# Editing a minibinder against MreB

The target was the rod shape-determining protein MreB, from Gammaproteobacteria.

Target sequence: MFNQHVLYVTINKDHITIDNFDANKQEVITGAFSNARLAIAHFQTCEAQLKEAISRVQSKSLLQSLTLVMHQQVLNDGGLCEIEERILLELGLGAGASKVFIWQGEPLTSELIKQKIYEKGQS

Starting binder: SLETLLRLLLALFGMYYKTDDPKEKQEVFDAIVDIIKANGLKDLAKYAGDPDKDYEATVKKYKEVIAQ

Co-folded model of the target and the binder:
């Protein structure tokens, strides 16, 4: 808990939430991130806003490793393709994560995050 | 950052080169073009022509633009 800082990030059309379940904090960012093909087409704009939102929601503890669990909930009919998985990976790393997990399936709860179910998921 | 975006683009070009399936190549190429256009990289858009013929030249041009 204190050595790893995990944020749960959900991506929808032009709408991203960032949950810090340990601190009971959430940030929401909106913007023209998506297009018809990609949930994240405007990558630099999204990266900048995500980085700012993380700074507002993460616990201000010295030298915790930041882990992002990235859950794209749109444009995933039939699963998330390799292109979109790479976009999410690079987005998370660019926003300051030392580790990025890509999750597909049911929305994760605080308890599922504590159980680290995302380590067994669809990375 | 521009570095992160270009890491993404280089990875996508790697996917383009690796697959032999014409449908997969088209999907990766379309994503590359979408990302270039959406992020204001108009100078790079002219180098996103036919990567099959100029993959190494295209990658070299992208790296040169970053270094400026």
């Amino acid at each position: 808990m204190f050595n790893q800082h995990v944020l749960y990030v959900t991506i929808n059309k032009d709408h991203i939430t960032i949950d810090n379940f340990d601190a009971n904090k959430q940030e929401v960012i909106t913007g023209a991130f998506s297009n018809a093909r990609l949930a994240i087409a405007h990558f630099q704009t999204c990266e900048a806003q995500l980085k700012e939102a993380i700074s507002r929601v993460q616990s201000k503890s010295l030298l915790q490793s930041l882990t992002l669990v990235m859950h794209q909930q749109v444009l995933n009919d039939g699963g998330l393709c390799e292109i979109e998985e790479r976009i999410l990976l690079e987005l998370g790393l660019g926003a300051g994560a030392s580790k990025v997990f890509i999750w597909q399936g049911e929305p994760l709860t605080s308890e599922l995050i504590k159980q680290k179910i995302y380590e067994k998921g669809q990375s | 950052s521009l570095e992160t975006l270009l890491r993404l683009l280089l990875a996508l070009f790697g996917m383009y080169y690796k697959t032999d399936d014409p449908k997969e190549k088209q999907e990766v190429f379309d994503a590359i073009v979408d990302i270039i256009k959406a992020n204001g990289l108009k100078d790079l858009a002219k180098y996103a022509g036919d990567p099959d013929k100029d993959y190494e030249a295209t990658v070299k041009k992208y790296k040169e633009v970053i270094a400026q």

All structures and binding changes here are a model's predictions, not measurements.

## Where the first two helices meet MreB

Round 1 made the edits Ala11Leu/Asn39Met, and predicted binding to the target deteriorated. On binder helix 2, Asn39 had hydrogen-bonded to the backbone of target Ala41, Phe43 and Gln44. Methionine, lacking that amide, made no lasting contact. On helix 1, Leu11 kept alanine's contact with target Arg86 and added target Ile83, while the binder as a whole shifted. The lost hydrogen bonds were a plausible cause, though neither edit was tested alone. The starting design remained the incumbent, the best so far.

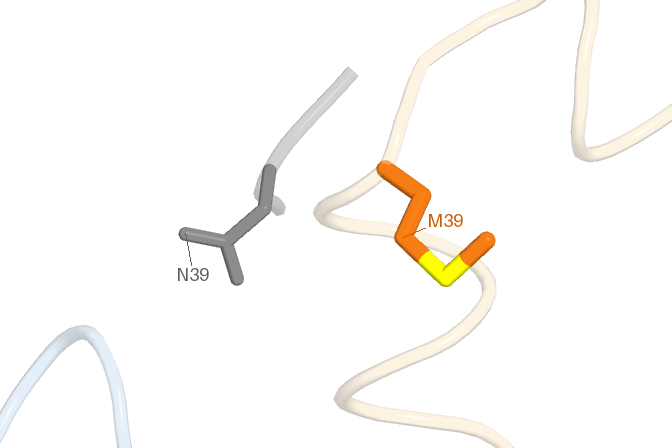
Asn39Met, with the old binder laid onto the new pose, the old side chain gray and the new one orange; target residues, blue in close-ups, are too distant to appear here. These views use one predicted model apiece and draw its polar contacts as dashes; a bond that most other predictions lack is treated as absent in the text.

Round 2 tried Leu8Trp, which was predicted to be strongly unfavorable. Leu8, on binder helix 1, had nestled among target Phe43, Arg86, Ile87 and Glu90. With tryptophan there, the model could not place the binder reliably. The broad double ring was probably too large for a space that suited leucine.

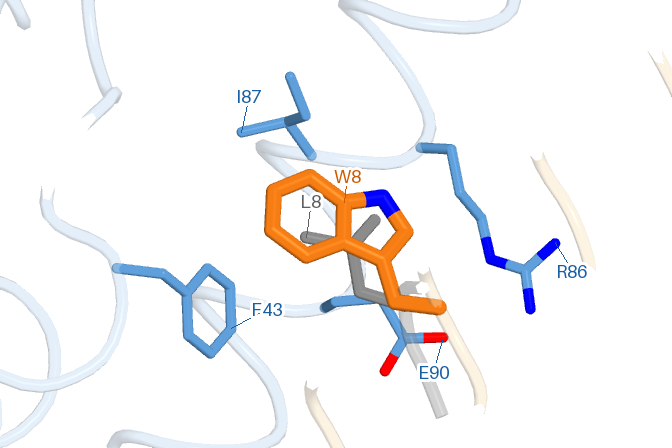
Leu8Trp among target Phe43, Arg86, Ile87 and Glu90.

After Thr4Ser/Lys37Glu in round 3, the computed affinity was higher, and this variant became the incumbent. On helix 1, Ser4 retained threonine's contact with target Phe43 and hydrogen bond to target Glu47, but gave up packing against the target's Glu47 and Glu90. Nearby, binder Arg7 gained a salt bridge to target Glu90. Binder position 37, on helix 2, had no stable target contact before or after. The new bridge may have helped, but this round could not separate the two edits.

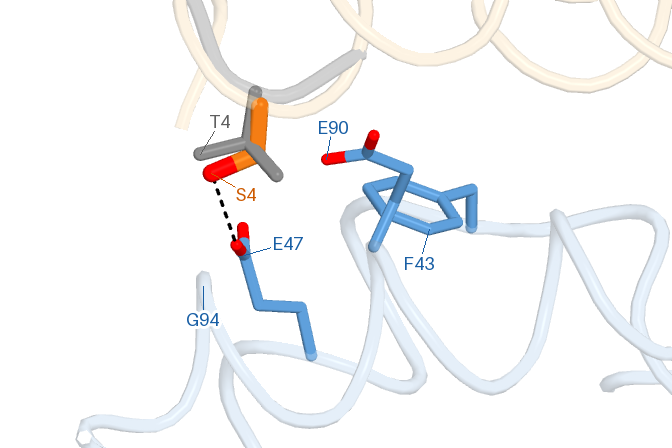
Thr4Ser beside target Phe43, Glu47, Glu90 and Gly94.

In round 4, the Ala38Gly variant's predicted affinity sank below the incumbent's. Binder Ala38, late in helix 2, had rested against target Ala41 and His42. Glycine preserved the backbone hydrogen bond to that histidine but lost the packing, and neighboring binder Asn39 also stopped packing against it. Alanine's methyl group probably mattered as a contact, and perhaps as support for the helix, which glycine tends to loosen.

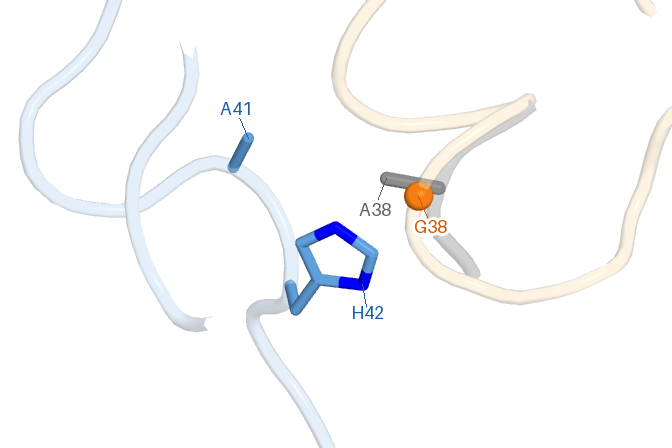
Ala38Gly next to target Ala41 and His42.

Round 5 brought Leu2Gln/Leu8Glu, which was predicted to leave the binder holding the target far less tightly. Binder Leu2 had only grazed target Gln44, whereas Leu8 had sat against the target's hydrophobic Phe43 and Ile87. No dependable arrangement of the complex emerged. Burying a charge near target Glu90 seemed the likelier problem, although the edit at position 2 could have contributed.

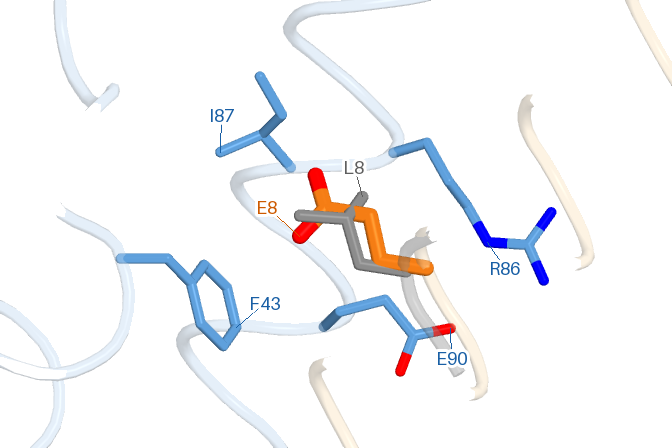
Leu8Glu, with the variant laid onto the earlier design's pose, among target Phe43, Arg86, Ile87 and Glu90.

## Around the target's Ile83 and Arg86

In the model, round 6's Glu27Gln appeared to leave the binder no better or worse at binding. Glu27, on helix 2, had brushed target Gly79 and Ile83, and glutamine brushed only the latter. A charge so marginal to the interface apparently contributed little. The edit was not kept.

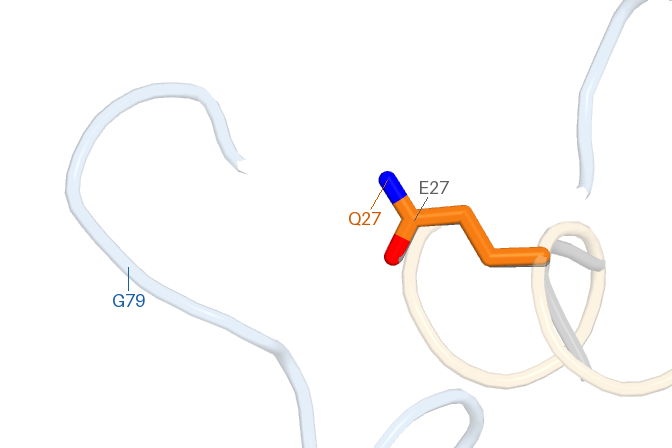
Glu27Gln near target Gly79.

For round 7's Leu5Met/Met15His variant, predicted binding weakened. Both edits lay on helix 1. Met5 touched target Phe43 and Gln44, just as leucine had. Met15, however, had stretched across target Glu82, Ile83 and Arg86, and histidine engaged only the glutamate, adding a hydrogen bond to it. That bond may have been poor compensation for the lost nonpolar packing, though the pairing left the cause uncertain.

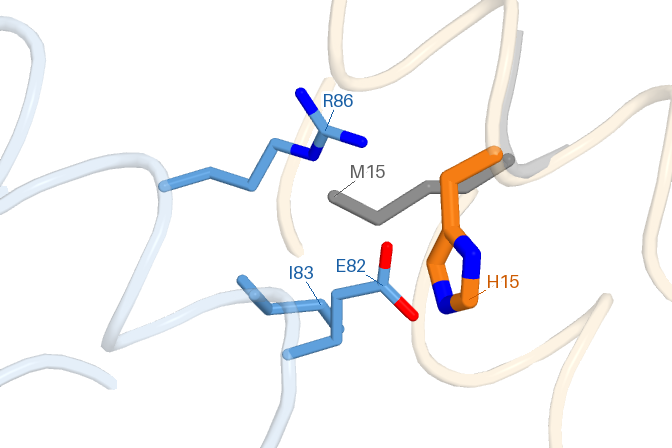
Met15His beside target Glu82, Ile83 and Arg86.

Round 8 combined Ala11Arg/Asp34Asn, and the prediction was strongly unfavorable. Binder Arg11 formed a salt bridge with target Glu90, but also brought a positive charge close to target Arg86, where alanine had simply packed. On helix 2, Asn34 kept aspartate's hydrogen bond to target Asn35 and touched target Leu38, but lost the salt bridge to target Arg37. The added repulsion, the missing attraction or both could explain the drop.

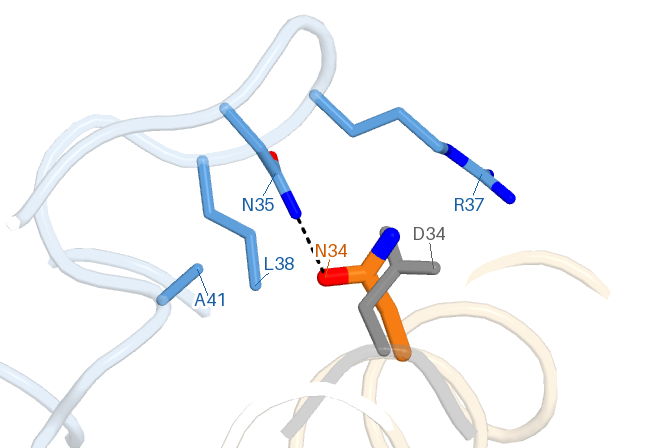
Asp34Asn with target Asn35, Arg37, Leu38 and Ala41.

## The outlying positions and helix 1

After Asp54Leu in round 9, the modelled affinity was higher, and the edit joined Thr4Ser/Lys37Glu in the incumbent. Position 54 lay on binder helix 4, where neither aspartate nor leucine made a persistent contact with the target. The contacts did not explain the gain; an effect on the binder's own fold was one possibility.

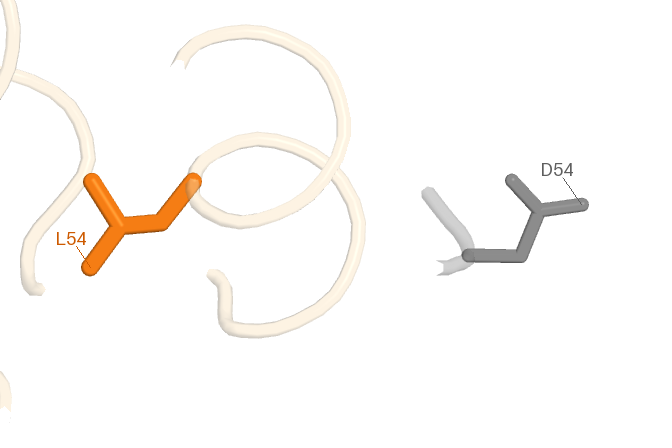
Asp54Leu, with the old binder laid onto the new pose and no target residue near enough to draw.

Round 10 tested Leu2Met/Leu8Trp, and the expected affinity fell far below the new incumbent's. As in round 2, the model found no convincing placement for the binder. Leu2 had made only glancing contact with target Gln44, and tryptophan at position 8 had already caused a large predicted loss alone, so crowding near target Phe43 and Ile87 was again the simplest reading.

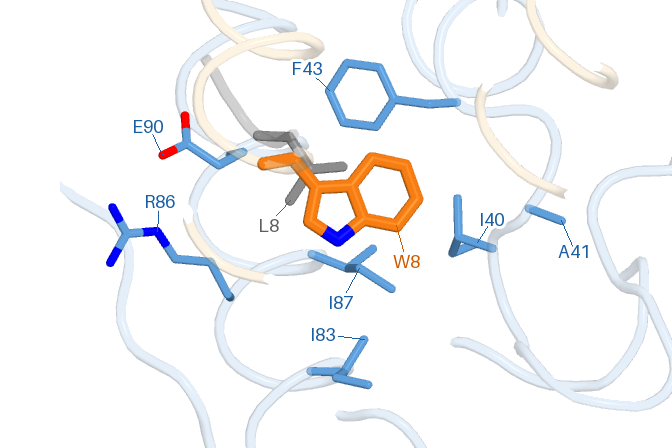
Leu8Trp amid target residues including Phe43, Ile83, Arg86, Ile87 and Glu90.

Leu10Ile, in round 11, was predicted to leave the binder holding on about as tightly. Although it belonged to helix 1, position 10 had no regular partner on the target with either side chain. Exchanging similar hydrophobic residues there presumably changed little, and the incumbent kept leucine.

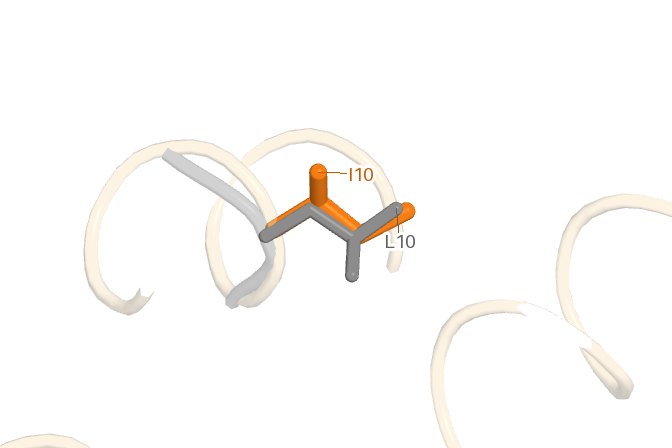
Leu10Ile, with no target residue close enough to show.

Round 12 restored a starting residue with Ser4Thr, which appeared to make binding neither better nor worse in the model. Threonine packed against target Phe43 and Glu47, this time without serine's hydrogen bond to the glutamate. Ser4 stayed, but either small hydroxyl side chain seemed acceptable. This hinted that Lys37Glu had contributed in round 3, although Asp54Leu had since changed the background.

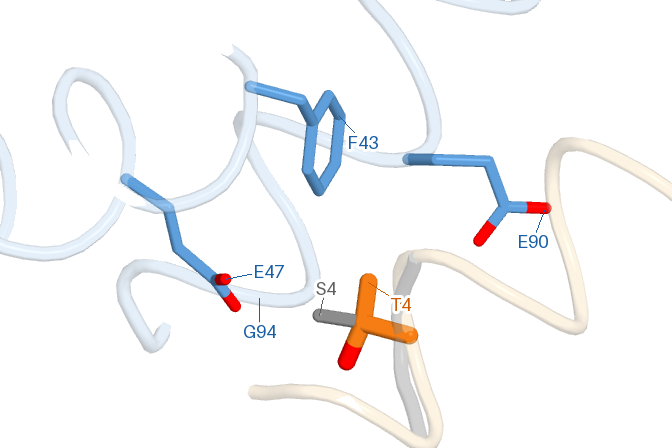
Ser4Thr alongside target Phe43, Glu47, Glu90 and Gly94.

For the Ala11Gln variant in round 13, predicted binding was essentially unchanged. Glutamine replaced alanine's packing against target Arg86 with a hydrogen bond, while binder Met15 lost its contact with the same arginine. The gain and losses may have cancelled. Position 11 evidently had room for a longer, neutral side chain, but the incumbent retained alanine.

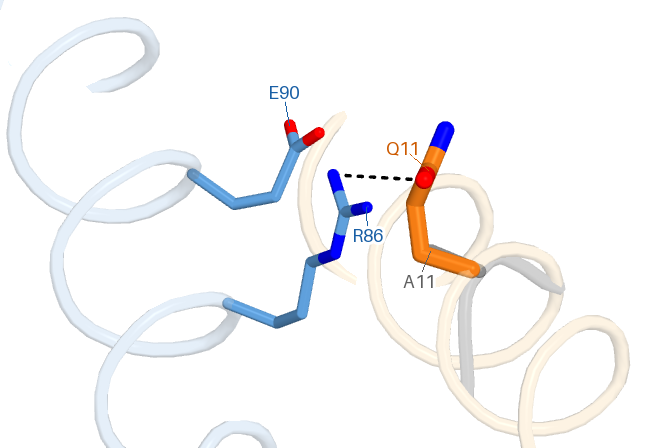
Ala11Gln near target Arg86 and Glu90.

## Along the target's Arg37 loop and its neighbors

Round 14 paired Asp30Glu/Ile35Leu on helix 2, with no appreciable predicted effect. Binder Asp30 had scarcely reached target Arg37, while the longer glutamate packed against it and formed a salt bridge. Leu35 kept isoleucine's contact with target Leu38 but traded the target's Ile87 for its Ala41. The edits may have offset each other, or each may have mattered little. Neither was carried forward.

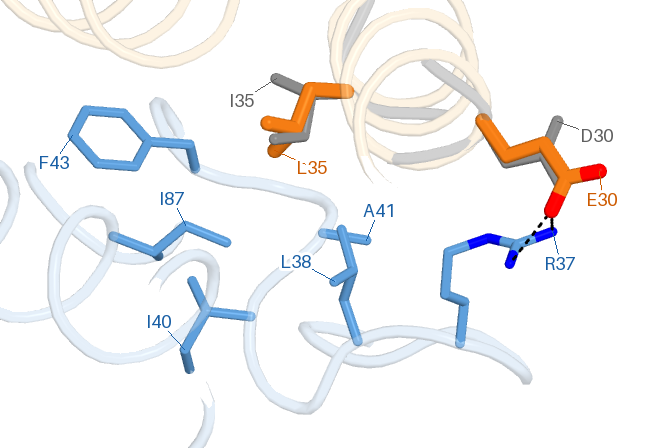
Asp30Glu/Ile35Leu with target residues including Arg37, Leu38, Ala41 and Ile87.

After Glu27Arg in round 15, the computed affinity was about the same, so the incumbent stood. Glutamate had skimmed target Ile83, and arginine made similarly faint contact with target Cys81 and Ile83. Negative, neutral and positive side chains had now fared alike at binder position 27, suggesting that the target was indifferent to charge there.

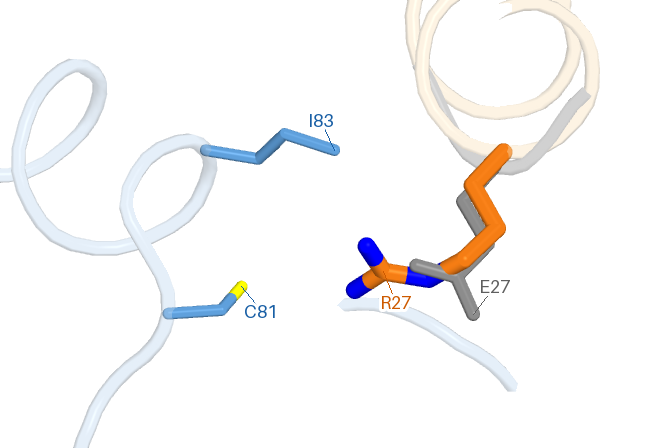
Glu27Arg near target Cys81 and Ile83.

In round 16, the Leu5Ala variant's predicted affinity stayed roughly level with the incumbent's, and the edit was not adopted. Alanine on helix 1 still reached target Phe43 and Gln44. Binder Leu2 gained a backbone hydrogen bond to that glutamine, while binder Asn39 lost its packing against target His42. Leucine's extra bulk appeared dispensable at position 5.

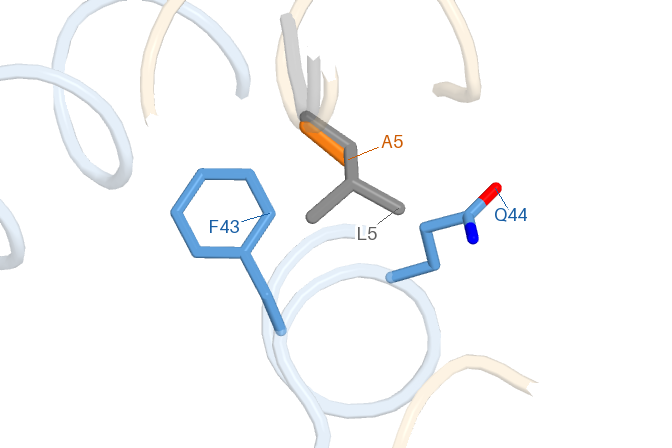
Leu5Ala beside target Phe43 and Gln44.

Round 17 introduced Ile35Phe/Asn39Ser on helix 2, which was expected to leave the binder attached far less tightly. Phe35 added target Ala41 and Phe43 to isoleucine's contacts with target Leu38 and Ile87. Ser39 hydrogen-bonded to target Gln44 but did not reproduce asparagine's network with the target backbone. Binder Ala31 also lost target Ile83, and binder Ala38 lost its contact with target Ala41 and hydrogen bond to target His42. The ring may have wedged the helix away, serine may have been too short, or both.

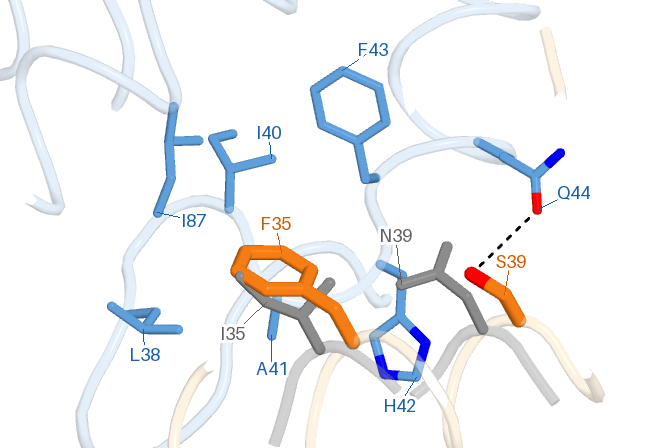
Ile35Phe/Asn39Ser with target residues including Leu38, Ala41, His42, Phe43, Gln44 and Ile87.

In the model, round 18's Ala31Leu appeared to make the binder worse at binding. Ala31, on helix 2, had touched target Ile83. Leucine additionally reached target Arg37 and Leu38, but binder Ile35 lost its contact with target Ile87. That contact had also vanished in round 14 without a predicted penalty, so crowding by the larger side chain may be the better explanation.

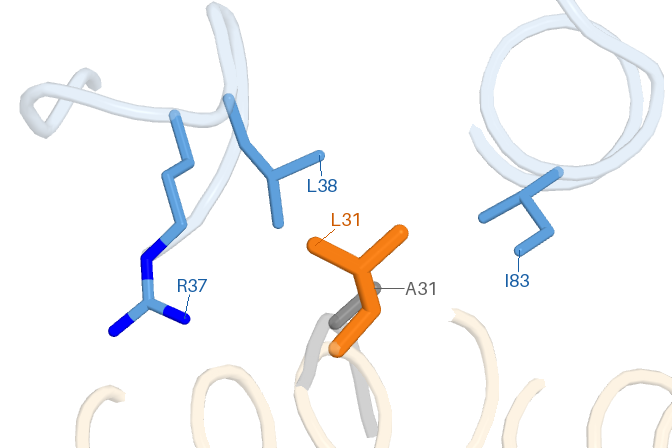
Ala31Leu among target Arg37, Leu38 and Ile83.

## The whole interface

The best design was the incumbent from round 9, carrying Thr4Ser/Lys37Glu/Asp54Leu. Its predicted binding was far better than the starting design's, and its interface was modelled with confidence.

Final binder: SLESLLRLLLALFGMYYKTDDPKEKQEVFDAIVDIIEANGLKDLAKYAGDPDKLYEATVKKYKEVIAQ

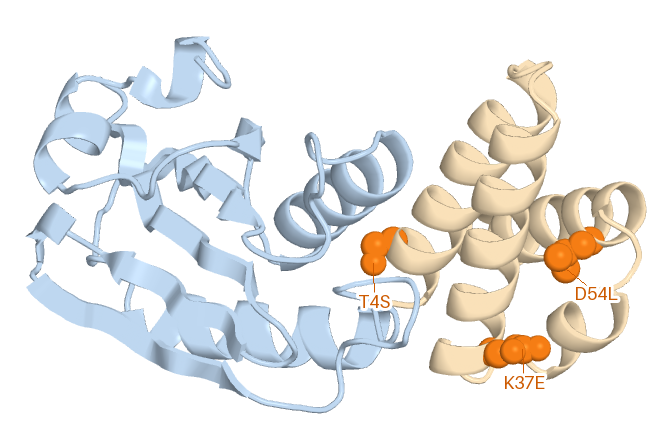
The final complex, with the target pale blue, the binder pale orange and the side chains that differ from the start as orange spheres.

The predictions favored preserving the central contacts; the gains came with a subtle change at position 4 and edits outside the interface whose role remained unclear. On binder helix 1, the clearest preference was for leucine at position 8, fitted against target Phe43 and Ile87. A flexible, nonpolar Met15 also seemed preferred near target Ile83, which the untested binder residues Leu12 and Val28 helped cover. On helix 2, the predictions favored alanine at 31 and 38 and a medium-sized aliphatic side chain at 35.

The favored designs also kept the binder's polar anchors: a small hydroxyl side chain at 4 beside target Glu47, Arg7 paired with target Glu90, Asp34 paired with target Arg37, and the Asn39 amide bonded to the target backbone. Arg7 was never edited, and the evidence for positions 15, 34, 35 and 39 came only from paired edits. Binder positions 5, 10 and 27 tolerated change, and 11 accepted glutamine.

The predictions argued against tryptophan at binder position 8, added bulk at 31 and glycine at 38. More tentatively, they favored avoiding a negative charge at 8, a positive charge at 11, histidine at 15, an aromatic ring at 35, and any edit that sacrificed the salt bridge at 34 or the hydrogen bonds at 39.